Mutating an antibody Fv against heat shock protein Hsp15

The target is Hsp15 from Alphaproteobacteria: MDKWLWQARFFKTRSLAARQVSAGHVRVNATKITKASTQISPGDVLTFPQGNTIRVVKIDALAKRRGPAPEAQTLYIDMTPEAAPQSPRVGPRPTKKDRRDLDAFRED

The starting antibody Fv: VH: QVQLQQSGAEVMKPGASVKISCKGTGYDFLANFIEWVKQRPGHGLERIGEIMPLLGMTNYNEKFRGKATFTADKSSKTAYMQLSSLTSEDSAVYYCARIDNQEGGLAYWGQGTSVTVSS VL: DVLMTQTPLSLPVSLGDQASISCRSSQSSQDDDGINFLEWYLQKPGQSPKLLIYKASNRASGVPDRFSGSGSGTDFTLKISRVEAEDLGVYYCFQKLESVDTFGGGTKLEIK

Predicted complex (target, then binder):
């Protein structure tokens, strides 16, 4: 779980991803999980907060490495609904904006 | 402001079904789980389960599986709980609630819906 | 199945007293990283429950510092350093670990 969240670039570091999971912020499908090592598979839906929004992503593939943002975006389908006004979207869903929001959330 | 507005009190006959609504405003309704909680006089609070409106994903307390059914209407931003085969043990106040994503606790509650099952 | 036991069931106090409410879980509320998924709620007469404490010891936004939570694993305590009239009502503990989210039976804080 934590490794995939890091490889998909939802968190800056793997230890940040692990802390988000152990803090009880991540759900697999409908189930809140707290073990950062929880196994996940393609087809699972992850739900987790990012700044003032809730991310909803469907796992498309498991990663072999932490690649650049375009490669990371191929790992999932972003199902996050369009929320109340926030930073403008510029091309493919969640890139540098997601990183800044996650970092701000964790530093809080 | 996050607000959860519930439907009004219901008086029902045994064996009937009732549907309680919870309209969520001031937040991203689709991606946030709605919790349902029962309060019977003398029994305190009991978690029934939850629904994520976007995908209709649900998590039920096994005690309520088959008794409660959750649905949501995305366009009206309203979650529903249907209670089937009503008995006097279903007479209670029912709350909807939502977690605060920073704190993780149920920080936002509806006003409650009273259901009375009378013979 | 998790059994949540609160003591006492009723706690009569005078205004200004310290109050202490216990919550015991039949299973640990602590995850592998030592985080305790235990919450405290206050329900005042005629009102919806209000979150006071999350993760055993953290006060929710807007909760006065006279409220404090402590404990770990299976045994938890809510303390009120100086009871005020607005603190009267029923207090519930709530365990949220995995799919066994369970409320305690409640403790009524009332005037002597």
């Amino acid at each position: 779980m934590d490794k995939w969240l890091w490889q998909a670039r939802f968190f800056k570091t793997r230890s940040l991803a692990a802390r988000q999971v152990s803090a009880g912020h991540v759900r697999v499908n409908a189930t809140k999980i707290t073990k950062a090592s929880t196994q996940i598979s393609p087809g699972d839906v992850l739900t987790f907060p990012q700044g003032n929004t809730i991310r909803v992503v469907k796992i498309d593939a498991l990663a072999k490495r932490r690649g650049p943002a375009p490669e990371a975006q191929t790992l999932y389908i972003d199902m996050t609904p369009e929320a109340a006004p926030q930073s403008p979207r510029v091309g493919p869903r969640p890139t540098k904006k997601d990183r800044r929001d996650l970092d701000a959330f964790r530093e809080d | 402001q996050v607000q959860l507005q519930q439907s009004g009190a219901e008086v029902m006959k045994p064996g009937a079904s009732v549907k309680i609504s919870c309209k969520g405003t001031g937040y991203d309704f689709l991606a946030n789980f709605i919790e349902w909680v029962k309060q019977r006089p003398g029994h305190g609070l009991e978690r029934i389960g939850e629904i994520m409106p976007l995908l209709g994903m649900t998590n039920y307390n096994e005690k309520f599986r088959g008794k409660a059914t959750f649905t949501a209407d995305k366009s009206s931003k309203t979650a529903y709980m249907q209670l089937s085969s009503l008995t006097s043990e279903d007479s209670a106040v029912y709350y909807c609630a939502r977690i605060d994503n920073q704190e993780g606790g149920l920080a936002y509650w509806g006003q409650g819906t009273s259901v009375t099952v009378s013979s | 199945d998790v059994l949540m036991t609160q003591t006492p069931l009723s706690l009569p106090v005078s205004l200004g007293d310290q109050a202490s409410i216990s919550c015991r879980s039949s299973q640990s509320s602590q995850d592998d990283d030592g985080i305790n998924f235990l919450e405290w709620y206050l329900q005042k007469p005629g009102q919806s429950p209000k979150l006071l404490i999350y993760k055993a010891s953290n006060r929710a936004s807007g909760v006065p510092d006279r409220f404090s939570g402590s404990g770990s694993g299976t045994d938890f305590t809510l303390k009120i350093s100086r009871v005020e009239a607005e603190d009267l009502g029923v207090y519930y503990c709530f365990q949220k670990l995995e799919s066994v989210d369970t409320f305690g039976g409640g403790t009524k804080l009332e005037i002597k």

HC and LC mark the antibody's heavy and light chains, and numbering runs sequentially along each chain. Every structure here, and every gain, loss or lack of change, is a computational estimate rather than a measurement.

The site spans a helix end (target S22 and A23), strands carrying target V45, I54 and V56, and neighboring loops. At the start, the heavy chain covers the hydrophobic strand residues along with target M79 and P81, and HC E50 forms a salt bridge with target R27. The light chain meets target S22 to G24, K32 and T34. Each mutant is compared with its parent, the best design so far.

What does HC E50L + LC I35R + LC F37L + LC L97M do?

Result: Predicted binding is sharply reduced, and the mutant cannot be placed reliably. Leucine cannot keep the salt bridge from HC E50 to target R27. The mutations also put a charge where LC I35 lies against target S22, shrink the LC F37 ring covering target A23, G24 and T34, and alter a marginal contact at LC 97. The salt bridge is a plausible culprit, but no mutation is isolated.

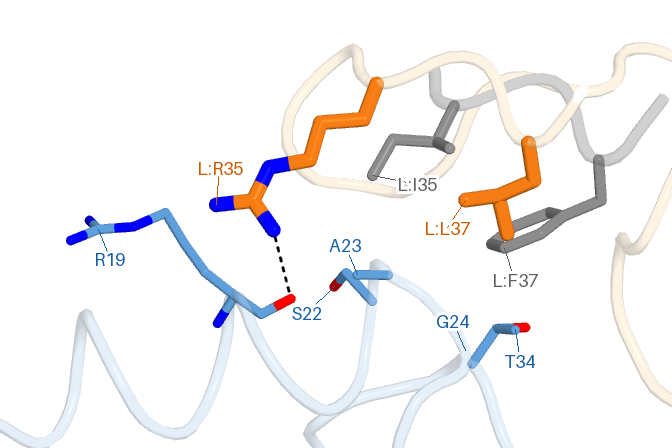
LC F37L and LC I35R near target S22, A23, G24 and T34, with old side chains gray, new ones orange and target residues blue. Each close-up shows one of several predicted models, with close polar atoms joined by dashes; the text goes by what most predictions agree on, which may be fewer bonds.

How does HC L54I + HC N101R fare?

Result: It ranks far worse, with no dependable binding mode. In the parent, HC L54 rests on target V56 and P81, and HC N101 on target I54. Moving a branch closer to the backbone may spoil the first fit, while arginine may be too long or too charged for the second.

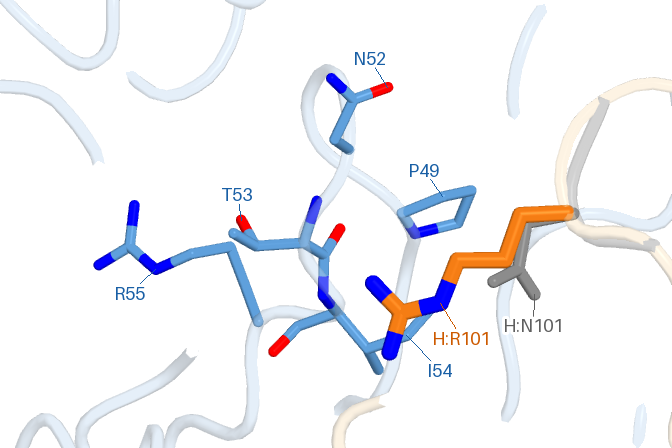
HC N101R laid onto the parent's pose near target P49, I54 and R55.

What follows from HC F33P + HC L54M + HC L55Y + HC N59I?

Result: The set is predicted to destabilize the complex greatly, leaving its geometry uncertain. Proline removes the HC F33 ring from target R27 and A30 and constrains the CDR-H1 backbone. Both CDR-H2 leucines change too, including HC L55 against target V45 and M79. HC N59 only grazes target A30, but the blame cannot be divided.

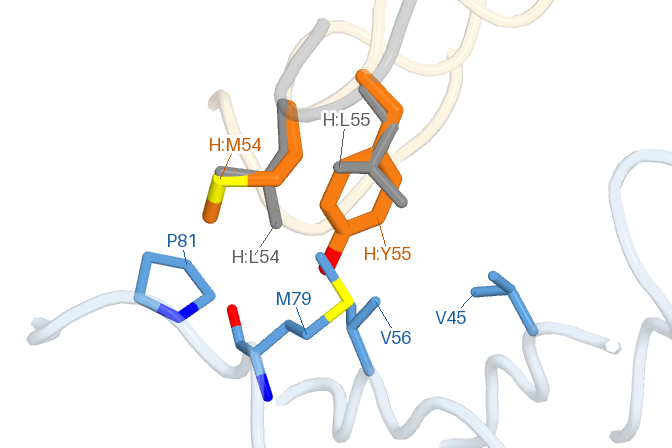
HC L55Y and HC L54M laid onto the parent's pose near target V45, V56, M79 and P81.

What about HC M52F alone?

Result: A much weaker binder is expected, and no trustworthy pose emerges. HC M52 lies against target V56. Phenylalanine is also hydrophobic, but its rigid ring may be hard to accommodate among this parent's side chains.

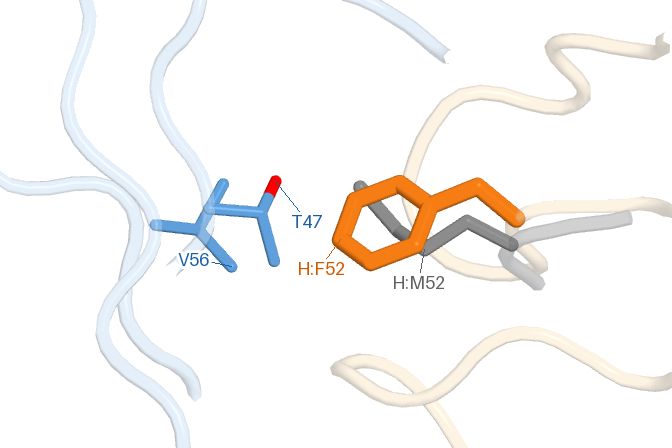
HC M52F laid onto the parent's pose beside target T47 and V56.

Where does HC N32V + HC L54F + LC L97V rank?

Result: It ranks far worse and has no settled position on the target. HC N32 and LC L97 only brush target I54 and T34, respectively. HC L54 has the more substantial contact, with target V56 and P81, so crowding by a ring there is one possible cause.

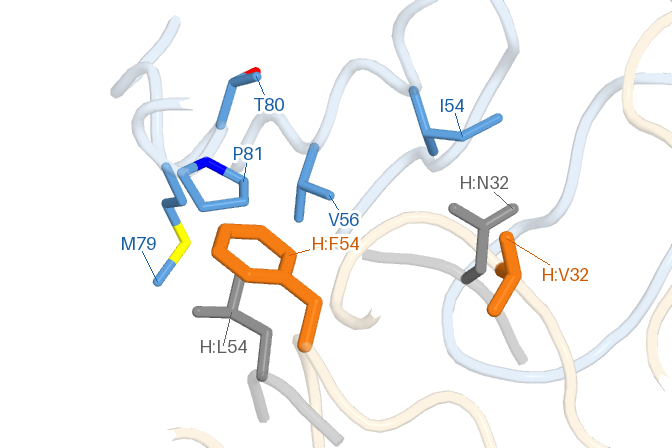
HC L54F and HC N32V laid onto the parent's pose near target I54, V56 and P81.

What is the effect of HC A31L?

Result: This mutation is expected to hurt badly, and the complex is no longer modelled reliably. The methyl group of HC A31 sits against target I54 and P81, a space that probably cannot hold leucine.

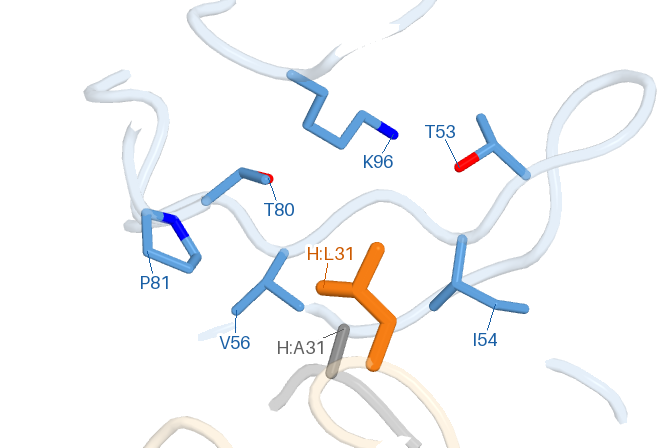
HC A31L near target I54, V56 and P81.

How does HC A31V + HC E35Q + HC L55F + LC E98Q compare?

Result: Predicted binding is greatly reduced, with the pose in doubt. Side chains grow at two hydrophobic contacts, HC 31 and HC 55. The glutamines remove negative charges that lie loosely by target R27 and K32. Crowding, lost attraction or both could be responsible.

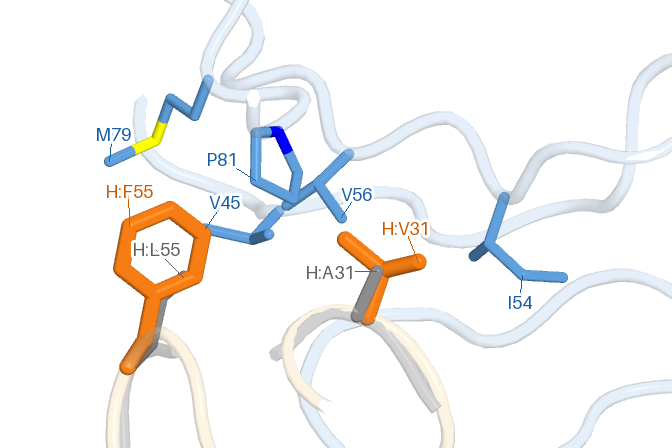
HC A31V and HC L55F laid onto the parent's pose near target V45, I54, M79 and P81.

What does LC D101Y do?

Result: Predicted binding is improved, and this mutant becomes the parent. The CDR-L3 aspartate has no consistent target contact, whereas tyrosine just reaches target R27 and K32. An aromatic ring can sit favorably beside such basic side chains, though contacts this light do not fully explain the gain.

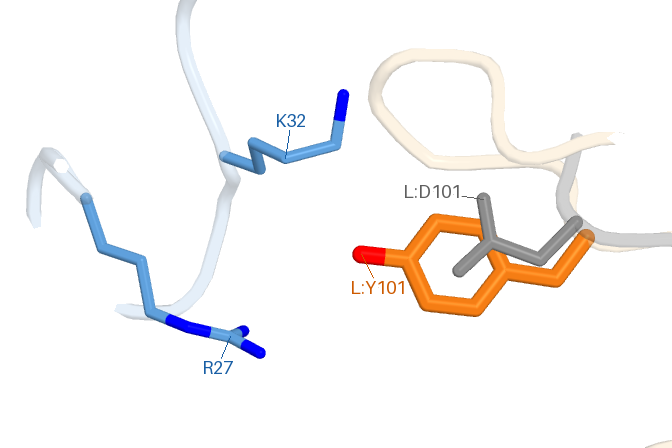
LC D101Y near target R27 and K32.

How does HC L54F + LC D32S fare?

Result: The pair is predicted to destabilize the complex severely, and no clear pose is found. LC D32 only skims target K35, while HC L54 is seated on target V56 and P81. A second large loss involving HC L54F casts suspicion on the ring, without isolating it.

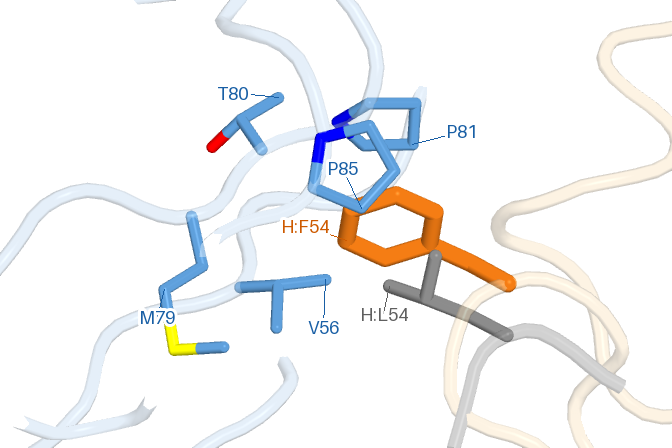
HC L54F near target V56, M79 and P81.

What comes of HC F33Y + HC M57L?

Result: It ranks far worse. Yet the tyrosine retains target R27 and A30 and adds T47, and the leucine keeps methionine's contacts with target N29 and V45. The contacts do not explain the loss.

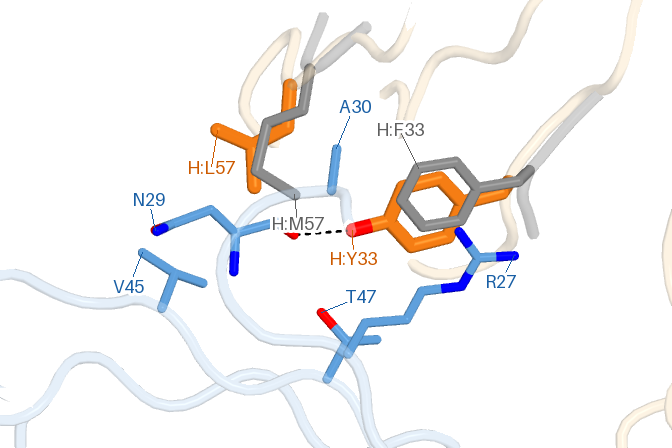
HC F33Y and HC M57L near target R27, N29, A30, V45 and T47.

What about HC L54I + HC N101Y + LC D33Y + LC F37L?

Result: The mutant is expected to be a far weaker binder, and its placement is unreliable. In this parent, HC N101 meets target P49 and I54 and hydrogen-bonds through its backbone to target H25, while LC D33 hydrogen-bonds to target S22. Bulky tyrosines could disturb both arrangements, and the other two mutations have already appeared in losing combinations.

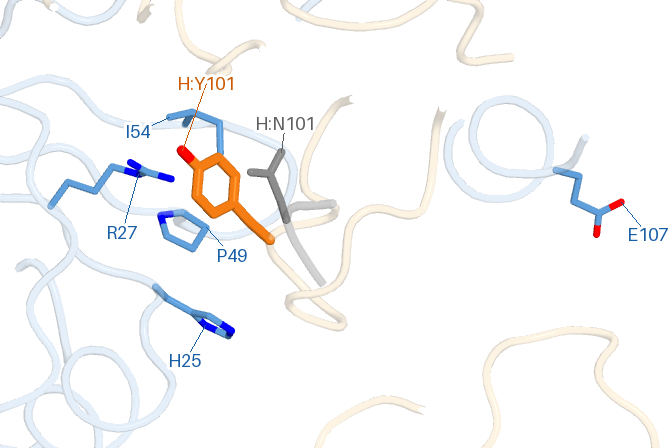
HC N101Y near target H25, R27, P49 and I54.

What is the effect of HC Q102W + LC E98V?

Result: The pair is predicted to stabilize the complex and is carried forward. HC Q102 only grazes target H25. Tryptophan at this CDR-H3 position makes a backbone hydrogen bond to it and spreads over target P49, G51, R89, L102 and F105. LC 98 gives up faint contacts around target K32. The pose shifts, bringing HC F33 onto target T47, moving HC D28 from target P81 to A84, and letting HC D100 hydrogen-bond to the target V90 backbone. The broad indole ring is a plausible contributor, but neither mutation is tested alone.

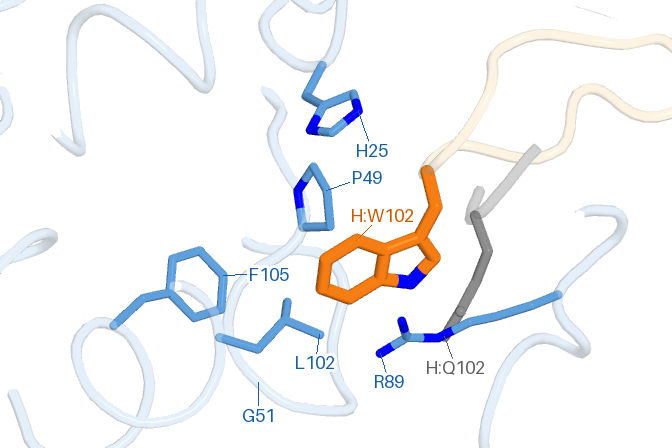
HC Q102W, with the old binder laid onto the new pose, near target H25, P49, G51, R89, L102 and F105.

Where does HC M52L + HC M57L + HC I99L + HC W102F rank?

Result: It ranks far worse, without a credible pose. Phenylalanine offers less surface than HC W102 around target P49 and G51. Branched leucines replace flexible methionines against target V56, N29 and V45, and HC 99 changes at the fringe of target R27. Keeping every position hydrophobic is evidently not enough.

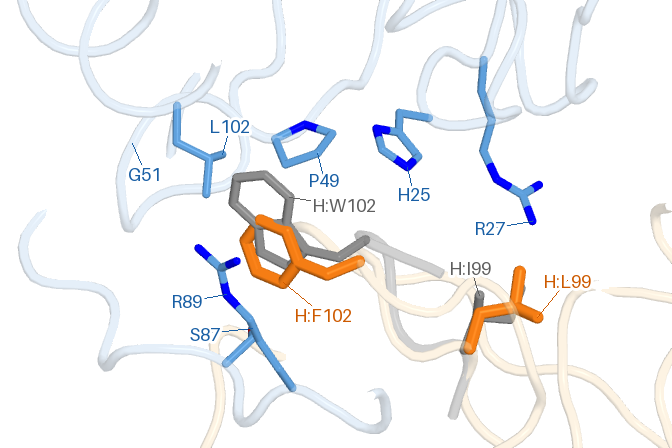
HC W102F and HC I99L laid onto the parent's pose near target H25, R27, P49 and G51.

What follows from HC Y27N + HC M52L + HC E103T?

Result: Predicted binding is reduced. Leucine at HC 52 loses target V56 and only brushes T47. HC 27 trades one faint contact for others, and HC 103 loses its slight touch on target G91. LC L97 gains target T34, but HC D28, L30 and D100 lose their contacts with target A84, P81 and V90. Leaving target V56 less covered may contribute.

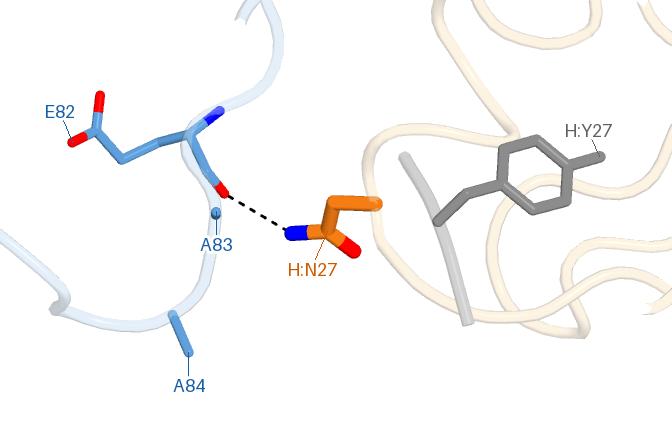
HC Y27N, with the old binder laid onto the new pose, near target E82, A83 and A84.

How does HC M52F + HC N101M + LC D31N + LC K96S compare?

Result: A stronger binder is expected, and it becomes the parent. HC M101 extends beyond target I54 to R27, T47 and P49, which suits a flexible, nonpolar chain. HC F52 covers target T47 as well as V56. LC N31 turns a glancing contact into a hydrogen bond to the target S22 backbone. LC S96 keeps the backbone hydrogen bond to target K32, adds another, and removes a positive charge near that lysine. Elsewhere, HC W102 gains target N52 and a hydrogen bond to the G51 backbone, HC M57 moves from target V45 to A30, and HC D28 and L30 lose contacts.

HC M52F alone is a large predicted loss in the starting design, so its effect appears to depend on the surrounding mutations.

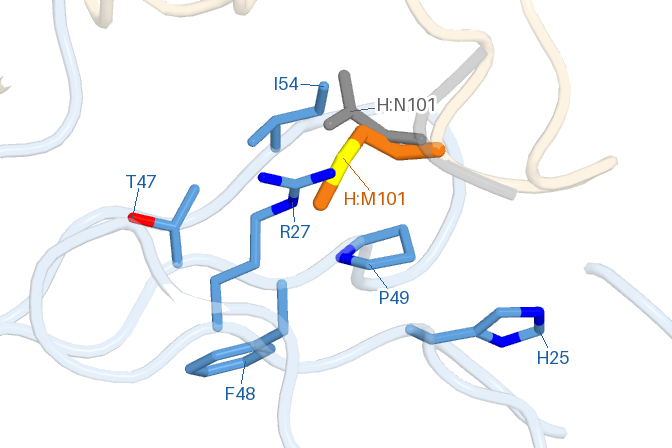
HC N101M near target R27, T47, P49 and I54.

What does HC D28P + HC A31T + HC L106M do?

Result: These mutations are expected to help, and they are kept. The pose shifts, and HC T31 touches target I54 as well as P81, where this parent's alanine reaches only P81. HC P28 loses a faint contact with target P81, and HC 106 has no lasting target contact before or after. Threonine may fill a small gap, although similarly sized valine appears in an earlier losing set, and indirect effects of the other mutations remain possible.

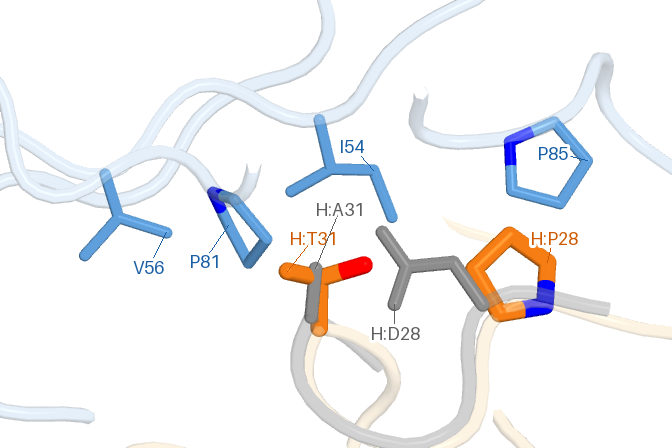
HC A31T and HC D28P near target I54, V56, P81 and P85.

The best design ranks far better than the start and has a confidently predicted interface. It carries HC D28P + HC A31T + HC M52F + HC N101M + HC Q102W + HC L106M + LC D31N + LC K96S + LC E98V + LC D101Y.

Its sequence: VH: QVQLQQSGAEVMKPGASVKISCKGTGYPFLTNFIEWVKQRPGHGLERIGEIFPLLGMTNYNEKFRGKATFTADKSSKTAYMQLSSLTSEDSAVYYCARIDMWEGGMAYWGQGTSVTVSS VL: DVLMTQTPLSLPVSLGDQASISCRSSQSSQNDDGINFLEWYLQKPGQSPKLLIYKASNRASGVPDRFSGSGSGTDFTLKISRVEAEDLGVYYCFQSLVSVYTFGGGTKLEIK

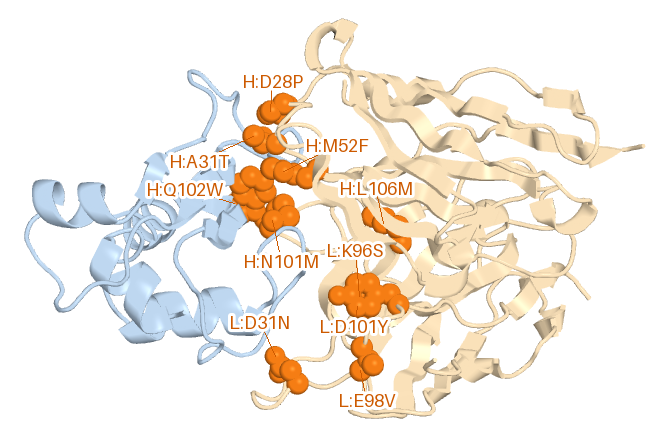
The whole final complex, with the target pale blue, the binder pale orange and side chains that differ from the start as orange spheres.

For this target, the predictions favor closely fitted nonpolar cover over target T47, P49, I54, V56 and P81. That comes from a small residue at HC 31, leucine at HC 54, flexible methionine at HC 101, tryptophan at HC 102 and, in this setting, phenylalanine at HC 52. HC F33, L55 and M57 complete the surface, with acidic HC E50 facing target R27.

On the light chain, they favor hydrogen-bonding groups: LC N31 and D33 for target S22, LC K55 for target A23 and H25, and uncharged LC S96 for target K32. LC I35 and F37 cover the helix end, and LC Y101 is the one gain shown in isolation.

The predictions argue against leucine at HC 31 and against assuming that similar hydrophobic residues are interchangeable. Every mutant altering HC F33, E50, L54, L55 or M57, or LC F37, ranks far worse, though always with other mutations present, so these residues are the prudent ones to keep.